# Mutating a nanobody against a Hymenobacter carrier domain protein

The target is a carrier domain-containing protein from Hymenobacter, and the sequence used here may be just one domain of it.

Target sequence: MLPIQQQVYSYLPIRSTFTTKLASSSRFSEDLGMDQTDFFELVIRLENLYHVRIPDIELEQVRTADQLISCLNDQVVGQRWGCSLLMA

The binder is a nanobody (VHH) of 118 residues, with binding loops CDR1, CDR2 and CDR3.

Starting sequence: QVQLVESGGGLVQAGGSLRLSCAASGSSFTVLVVGWYRQAPGKQRDFLAVINIHGDIDYADSVKGRFTISRDNAKNTAYLQMNSLKVEDTAVYYCAALVWDDGVGFYWGQGTQVTVSS

Structure prediction before any mutation:
């Protein structure tokens, strides 16, 4: 299975030509041209893949791949350690 | 650094078929998403098809049913099978890819000419 960083990028709906260099700080809507449907489809695929649910309040603050990766890591690490979590 | 090279273009009669290839080369990389585009003289570059590393595919309406995108992850190569070609399919065809090589990058190939004669 790809690392989480690569998984987030692997599901991006790349339909339009990018003229700007893609970076981890690129914004889904403003820089990558993703609409709300594209964003929620991305999130749902990742949630299903990792068997996690990102709280709506966290998703409301997500604008970039970096932020989504961070949210997803927090949920996956918490689920993986479950009962006795040690954060690295 | 990753380089994309298209091949398989050429002259073909209307109704015919061509298969384009897009080979990625470089050191220590993973091709996450590959797309095909085309540009006819005097026109904007049009999206045709896209495939990700998971096998999810999408097509532009104008080519759905005639074109098929696929990829071979072991060879880092994507393909565009073009059937039932029409004169209006004449264009330079480009591949583009979203690649991971110690960070995310987006790369274009140099293009391959496809000419469909009536």
């Amino acid at each position: 299975m790809l690392p989480i960083q690569q998984q987030v990028y692997s599901y991006l709906p790349i339909r339009s030509t990018f003229t700007t260099k893609l970076a981890s700080s690129s914004r889904f809507s403003e820089d990558l041209g993703m609409d709300q449907t594209d964003f929620f489809e991305l999130v749902i695929r990742l949630e299903n893949l990792y068997h996690v649910r990102i709280p709506d309040i966290e998703l409301e603050q997500v604008r970039t791949a970096d932020q989504l990766i961070s949210c997803l890591n927090d949920q996956v690490v918490g689920q993986r350690w479950g009962c006795s979590l040690l954060m690295a | 650094q990753v380089q994309l090279v298209e091949s398989g273009g050429g002259l073909v009669q209307a109704g015919g078929s061509l298969r384009l290839s897009c080979a990625a080369s470089g050191s220590s990389f993973t091709v996450l998403v590959v797309g095909w585009y085309r540009q006819a003289p005097g026109k904007q570059r049009d999206f045709l098809a896209v495939i990700n590393i998971h096998g999810d595919i999408d097509y532009a309406d104008s080519v759905k049913g005639r074109f098929t995108i696929s990829r071979d992850n072991a060879k880092n190569t994507a393909y565009l099978q073009m059937n039932s070609l029409k004169v209006e399919d004449t264009a330079v065809y480009y591949c583009a890819a979203l690649v991971w090589d110690d960070g995310v990058g987006f790369y274009w190939g140099q293009g391959t000419q496809v000419t469909v004669s009536s």

The site on the target takes in a helical stretch from Q5 to Y11, the loop that follows it as far as L22, the nearby L2, and the helical residues R45 and L49. Numbering runs sequentially along each chain and follows no antibody scheme.

Nothing here is measured: the structures are computed, and every effect on binding is a judgment drawn from the modelled interface. Each mutant is built from and compared with the reference, meaning the best design up to that point.

## CDR1 and CDR3 around the target's first helix

What happens with L32S/L98V, in CDR1 and CDR3?

Prediction: a large loss of predicted binding. In the reference, binder L32 rests against target Q6, Y9 and S10, and binder L98 against target Y9 and L22. The mutant cannot be placed reliably on the target. Shrinking both leucines plausibly strips nonpolar cover from around Y9, though their separate effects are unknown.

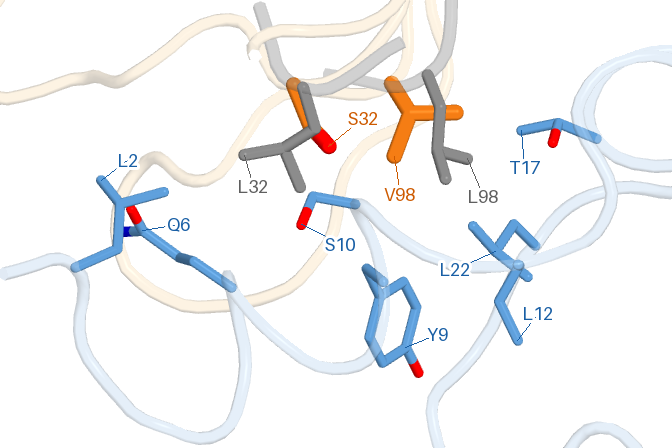
L32S/L98V near target Q6, Y9, S10 and L22, with old side chains gray, new ones orange and target residues blue. Only one of the repeated predictions is pictured each time, with dashes for its possible hydrogen bonds; only those that persist from model to model count as bonds in the text.

How does L98I/V104A, both in CDR3, compare?

Prediction: computed binding is stronger. Binder I98 keeps target L22 and trades Y9 for L12 and I14, while A104 still meets target Y9 and L22 but gives up A23. Isoleucine branches closer to the backbone than leucine, which may suit this aliphatic patch. Both mutations enter the reference, with the credit undivided.

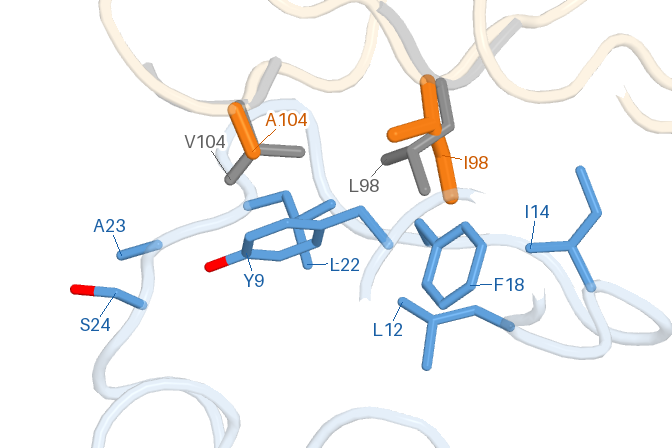
L98I/V104A with target Y9, L12, I14, L22 and A23.

What follows from L32T in CDR1 with D56W in CDR2?

Prediction: predicted affinity falls sharply. Binder L32 loses its long nonpolar side chain beside the target helix, and D56 loses the charge that pairs with target R45. No dependable binding arrangement emerges. Both mutants with a small polar residue at 32 share this fate, which hints that leucine matters, but each carries a second mutation.

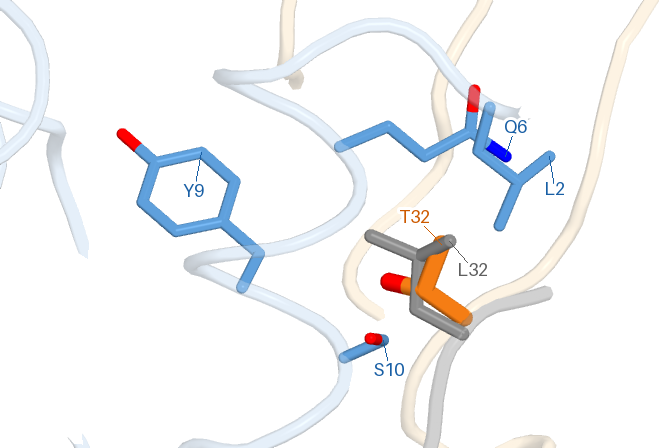
L32T beside target Q6, Y9 and S10.

What is the effect of D58G in CDR2 with W100L in CDR3?

Prediction: the pair is computed to be highly unfavorable. Binder D58 only grazes target R15 in the reference, whereas W100 spreads over target Q5, Q6 and Y9. The mutant's position on the target is uncertain. Losing the broad indole ring is the likelier cause, although glycine could also loosen CDR2.

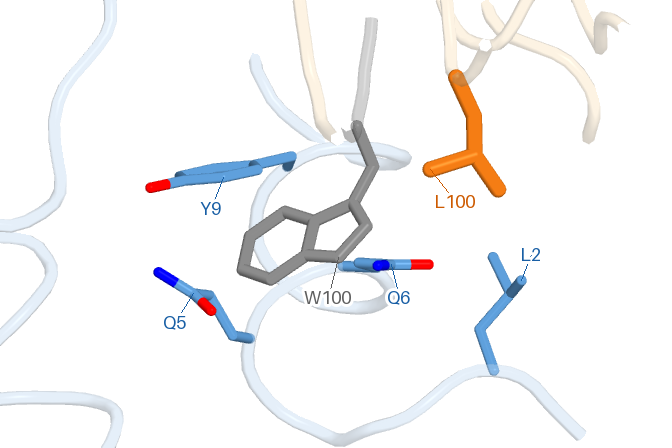
W100L beside target Q5, Q6 and Y9.

## CDR2 and the flanks of the site

Does H54F, in CDR2, change binding?

Prediction: computed binding is weaker. Binder H54 hydrogen-bonds to target Q7 and S10 and leans on S10 and Y11. Phenylalanine touches all three, plus target L2, but cannot form those bonds. Polar partners seem to count for more here than added surface.

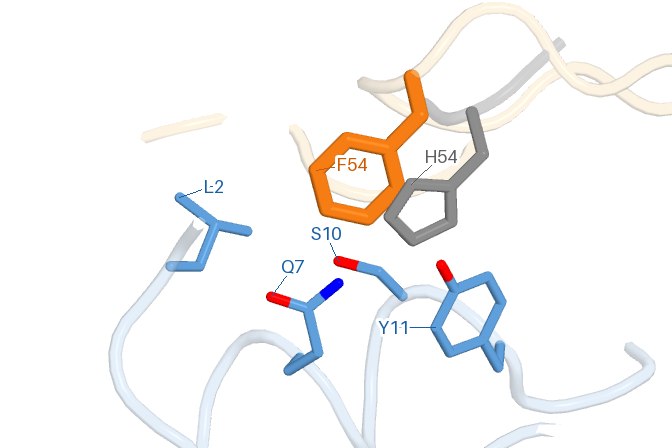
H54F among target L2, Q7, S10 and Y11.

What comes of D56Y in CDR2 with G105Y in CDR3?

Prediction: a predicted gain. Binder Y56 replaces the salt bridge to target R45 with a hydrogen bond and ring contact, a common way to engage arginine. Where G105 only brushes target L22, Y105 lies against target T20 and K21.

Two backbone-to-backbone hydrogen bonds also appear, from binder A104 to target L22 and from binder F106 to target T20, suggesting that CDR3 settles along the loop like a short strand. Some contacts go, including binder F47 with target R15 and the bond from binder H54 to target S10. Both tyrosines are carried forward, and either or both may be responsible.

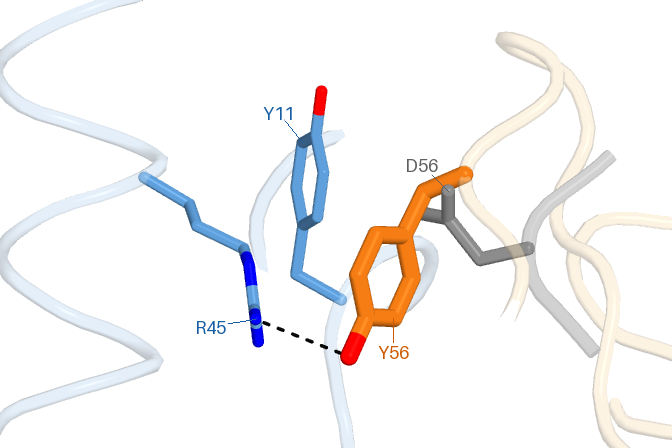
D56Y with target Y11 and R45.

How does V33W/F106L, in CDR1 and CDR3, fare?

Prediction: expected binding is much weaker. Binder V33 touches target S10 and I14; tryptophan adds Y11 and L12 and bonds to the backbone of Y9 and S10. Yet L106 keeps only target F18, losing I14, L22 and the T20 backbone bond, and binder I98 leaves target L12. The bulky ring may crowd its neighbors while leucine underfills the space at 106.

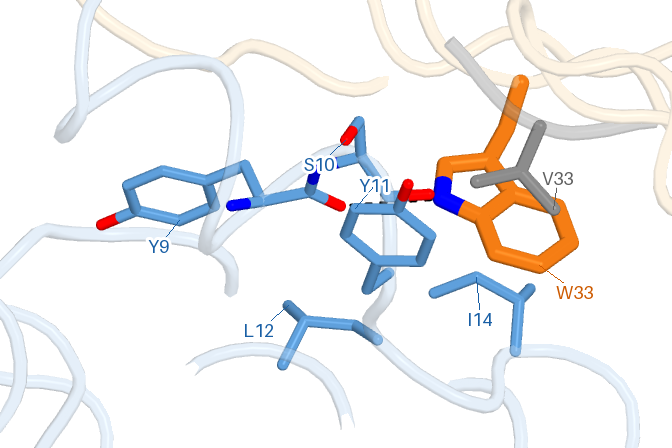
V33W against target Y9, S10, Y11, L12 and I14.

What does Y56F do in CDR2?

Prediction: computed affinity is essentially unchanged. Without the hydroxyl, binder F56 loses the hydrogen bond to target R45, but it still lies against that arginine and also meets target Y11. The ring therefore seems more important than the bond. The reference keeps Y56.

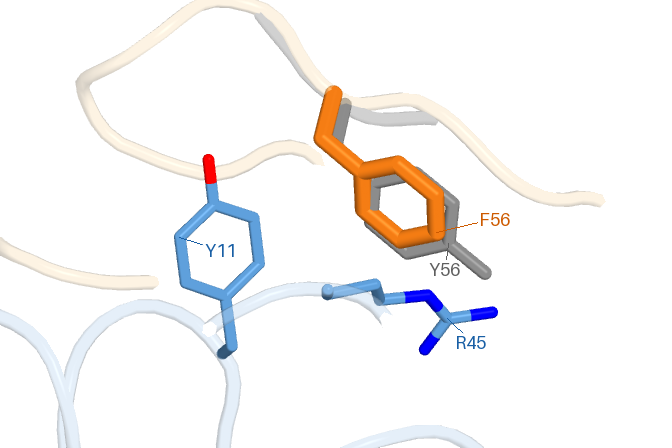
Y56F with target Y11 and R45.

## CDR3 along the target loop, and its neighbors

What is expected of V33L in CDR1 with A97P in CDR3?

Prediction: a steep drop in predicted affinity. Binder L33 meets target S10 and I14 just as valine does, and P97 loses alanine's faint contact with I14. Further along, binder I98 and F106 both leave target I14, and Y105 leaves target T20. Proline may distort the base of CDR3, or the larger leucine may displace the loop.

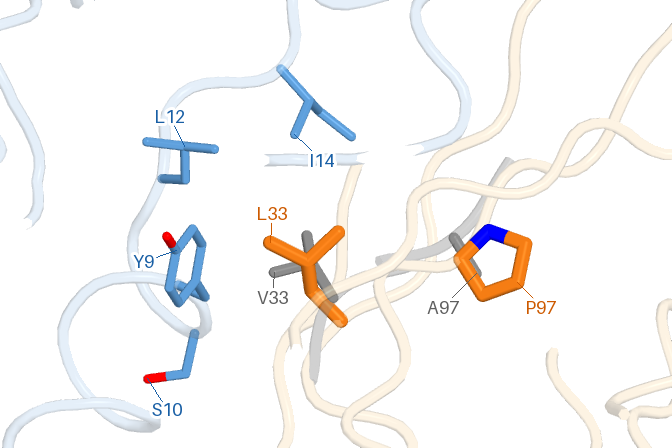
V33L/A97P near target S10, L12 and I14.

Where does A104V/F106W, both in CDR3, leave the design?

Prediction: modelled binding weakens greatly. Binder V104 touches target Y9, L22 and A23, and W106 retains target I14 and F18, but the backbone bonds to L22 and T20 both vanish. Binder Y105 also leaves target T20 and K21. The extra bulk probably holds CDR3 away from the target loop.

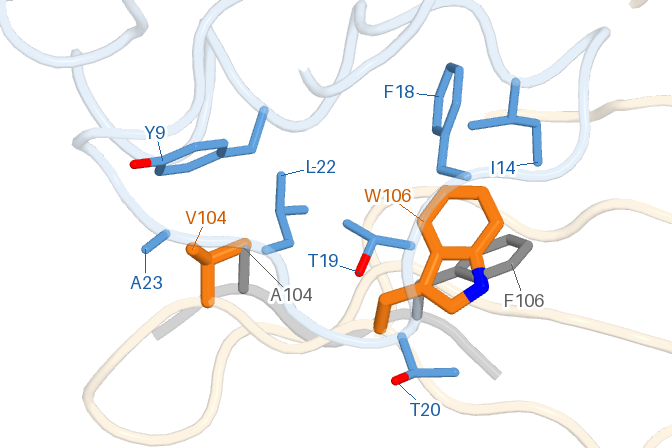
A104V/F106W with target Y9, I14, F18, T20 and L22.

What results from H54Y in CDR2 with Y105D in CDR3?

Prediction: the combination is computed to be very unfavorable. Binder Y54 keeps histidine's bond to target Q7 and adds one to the backbone of target L2. Binder D105 forms a salt bridge with target K21 but leaves T20, and both CDR3 backbone bonds are lost. An exposed charge pair may be poor compensation for that pairing, though a large ring at 54 could contribute too.

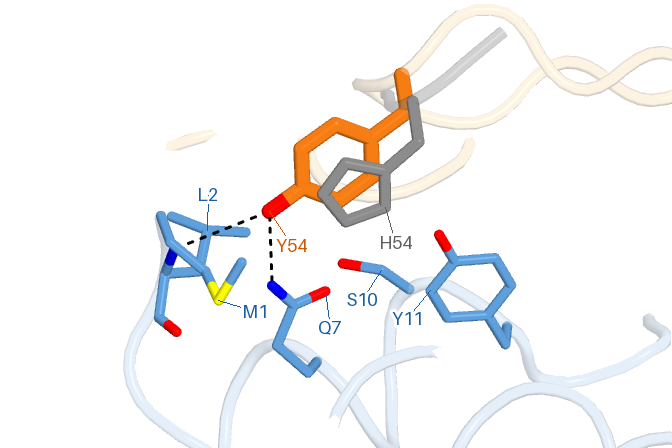
H54Y among target L2, Q7 and Y11.

How does W100T, in CDR3, affect the interface?

Prediction: predicted affinity falls a long way. Binder W100 covers target Q5, Q6 and Y9, while threonine only just reaches Q6. This single mutation shows the value of tryptophan here, most likely as a broad, flat cover for the helix, and it fits the earlier result with D58G/W100L.

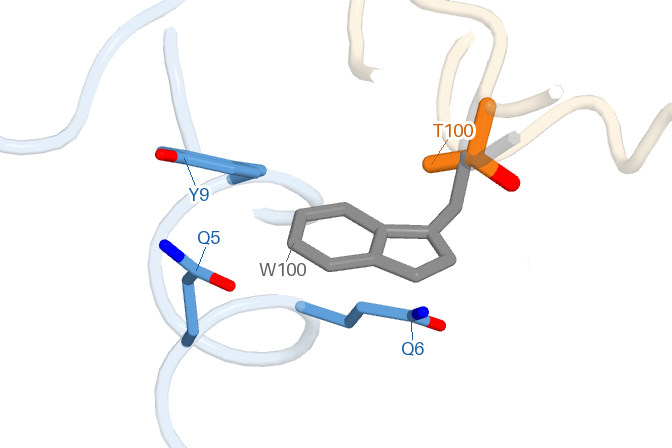
W100T beside target Q5, Q6 and Y9.

What about I53K in CDR2 with I98L in CDR3?

Prediction: a major predicted loss. Binder K53 still touches target L2, but brings a charge next to a nonpolar side chain. Binder L98 returns to target Y9 and L22, abandoning L12 and I14. This is consistent with a preference for isoleucine at 98, although the lysine could explain the loss as well.

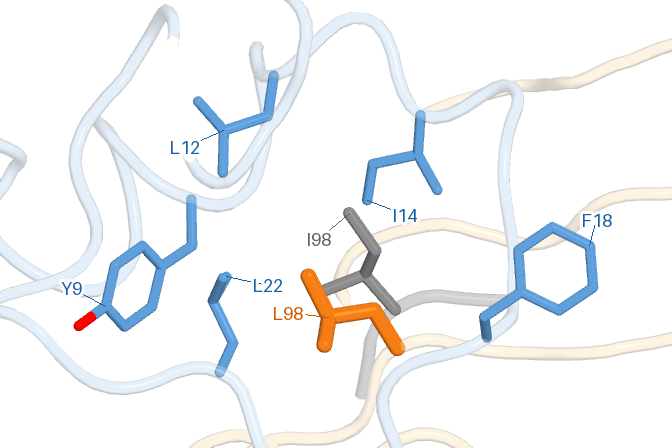
I98L with target Y9, L12, I14 and L22.

## The CDR2 edge and the far end of CDR3

What difference does Y56H make in CDR2?

Prediction: computed binding is far weaker. Like tyrosine, binder H56 both touches and hydrogen-bonds to target R45, so the contacts do not explain the size of the loss. Given that phenylalanine is tolerated, the smaller, more polar imidazole may simply be a poorer partner for arginine than a six-membered ring.

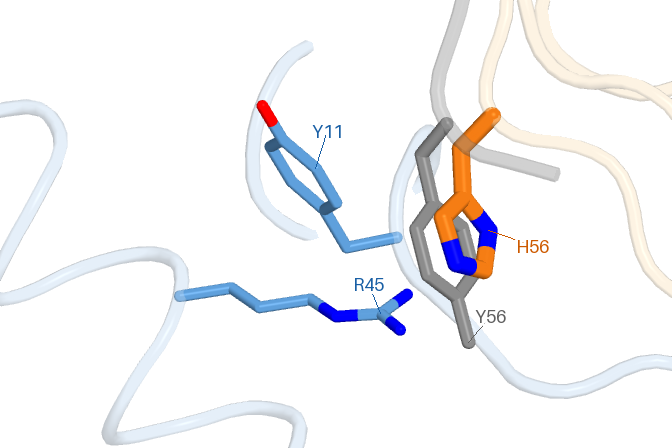
Y56H with target Y11 and R45.

How does G103K/Y105Q, both in CDR3, turn out?

Prediction: expected affinity drops heavily. Binder G103 skims target K21, whereas K103 finds no lasting contact and may be repelled by that lysine. Binder Q105 gives up target T20 and K21 and only brushes L22. Both CDR3 backbone bonds disappear, as they do in H54Y/Y105D, suggesting that tyrosine helps hold the loop in place.

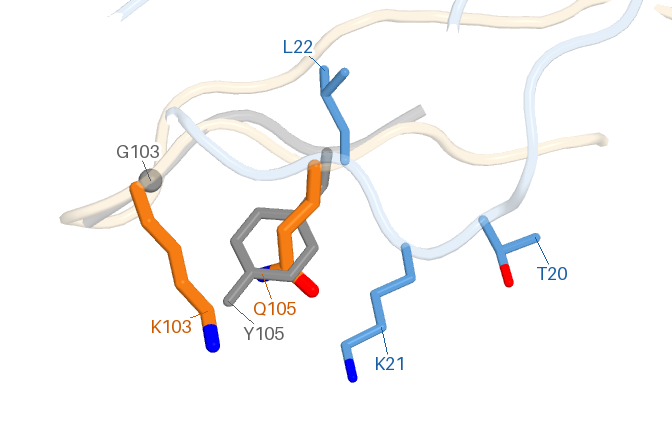
G103K/Y105Q near target T20, K21 and L22.

What is the outcome of H54N, in CDR2?

Prediction: predicted affinity rises. In the reference, binder H54 bonds to target Q7 and rests on Y11; asparagine hydrogen-bonds to both. Binder N52 and Y56 also gain contact with target Y11, although V33 leaves target I14. A compact amide seems to satisfy the polar groups while letting CDR2 close in. N54 joins the reference.

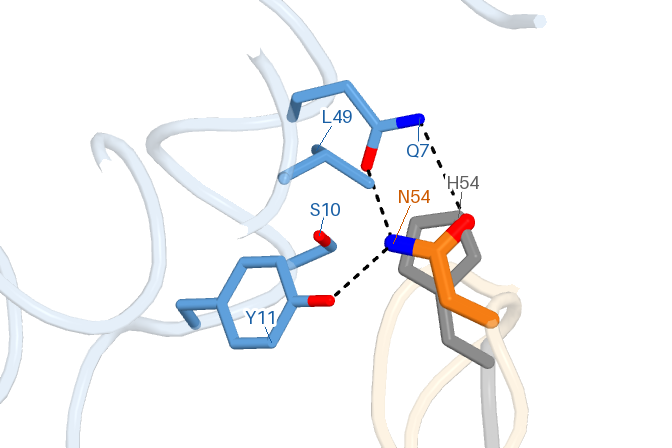
H54N with target Q7, S10 and Y11.

What does Y56S in CDR2 do together with A104V in CDR3?

Prediction: the pair is computed to be unfavorable. Binder S56 hardly reaches target Y11 and R45, both of which tyrosine covers, though binder D58 now forms a salt bridge with R45. Binder V104 keeps target Y9 and the L22 backbone bond and adds side-chain contact with L22. The missing ring at 56 is thus the more likely cause.

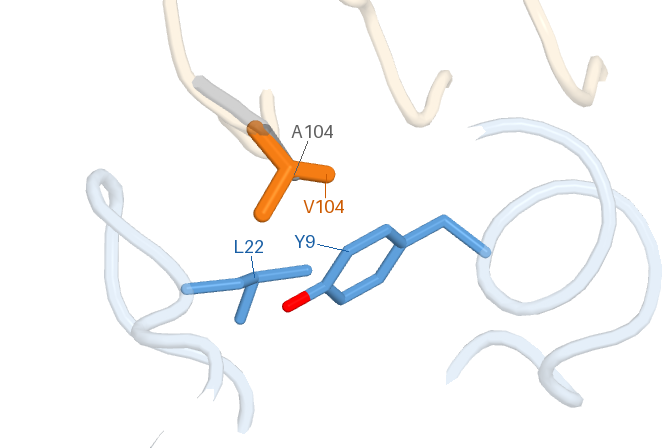
A104V beside target Y9 and L22.

How does Y105G/F106L, both in CDR3, compare with the reference?

Prediction: modelled binding is weaker. Binder G105 has no side chain to lay against target T20 and K21. Binder L106 retains target I14 and F18 but loses L22 and the T20 backbone bond. Removing both rings apparently loosens this stretch of CDR3, and their shares cannot be separated.

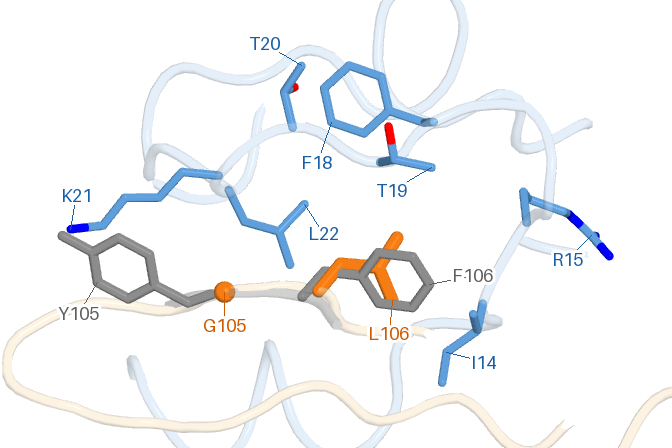
Y105G/F106L with target I14, F18, T20, K21 and L22.

What happens with F106I, in CDR3?

Prediction: a predicted loss. Binder I106 preserves the backbone bond to target T20 and the contacts with F18 and L22, but no longer reaches I14. Binder W108 picks up target I14 without making good the loss. Phenylalanine seems better shaped to span all three nonpolar residues.

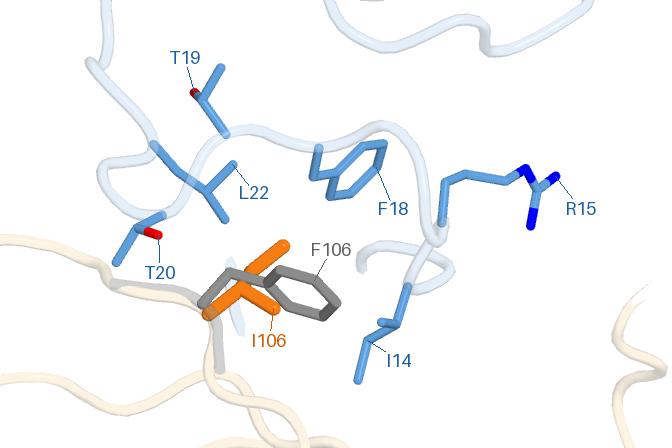
F106I with target I14, F18, T20 and L22.

## The resulting design

The best design overall is the reference that follows H54N, carrying H54N/D56Y/L98I/V104A/G105Y. Its predicted binding is far stronger than that of the starting nanobody, and its interface is modelled with confidence.

Final sequence: QVQLVESGGGLVQAGGSLRLSCAASGSSFTVLVVGWYRQAPGKQRDFLAVININGYIDYADSVKGRFTISRDNAKNTAYLQMNSLKVEDTAVYYCAAIVWDDGAYFYWGQGTQVTVSS

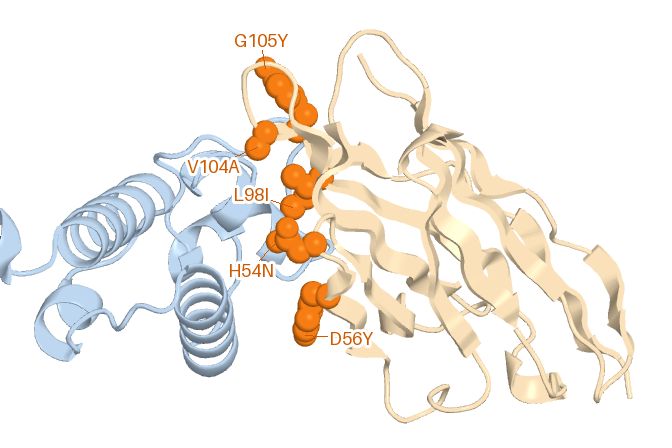
The whole final complex, with the target pale blue, the binder pale orange and side chains that differ from the start as orange spheres.

## What this target wants from a binder

Along the target helix, the predictions favor a broad aromatic, binder W100, over Q5, Q6 and Y9. They favor a compact hydrogen-bonding residue, binder N54, at target Q7 and Y11, and tyrosine or phenylalanine at binder position 56 against target R45. Leucine at 32 and valine at 33 look worth keeping, though they are only changed in pairs.

On the target loop, the predictions favor nonpolar side chains of the right shape: binder F106 across I14, F18 and L22 and, on evidence from paired mutations, I98 against L12, I14 and L22. Binder A104 and Y105, also tested only in pairs, accompany backbone bonds to target L22 and T20. Most of the mutants that break these bonds show large predicted losses.

The predictions argue against a small residue at binder position 100, phenylalanine at 54, histidine at 56 and isoleucine at 106. Less certainly, they discourage added bulk at 33 or 106, proline at 97, lysine at 53 or 103, and removing the ring at 56 or 105. Extra contacts or a new salt bridge do not by themselves bring a predicted gain.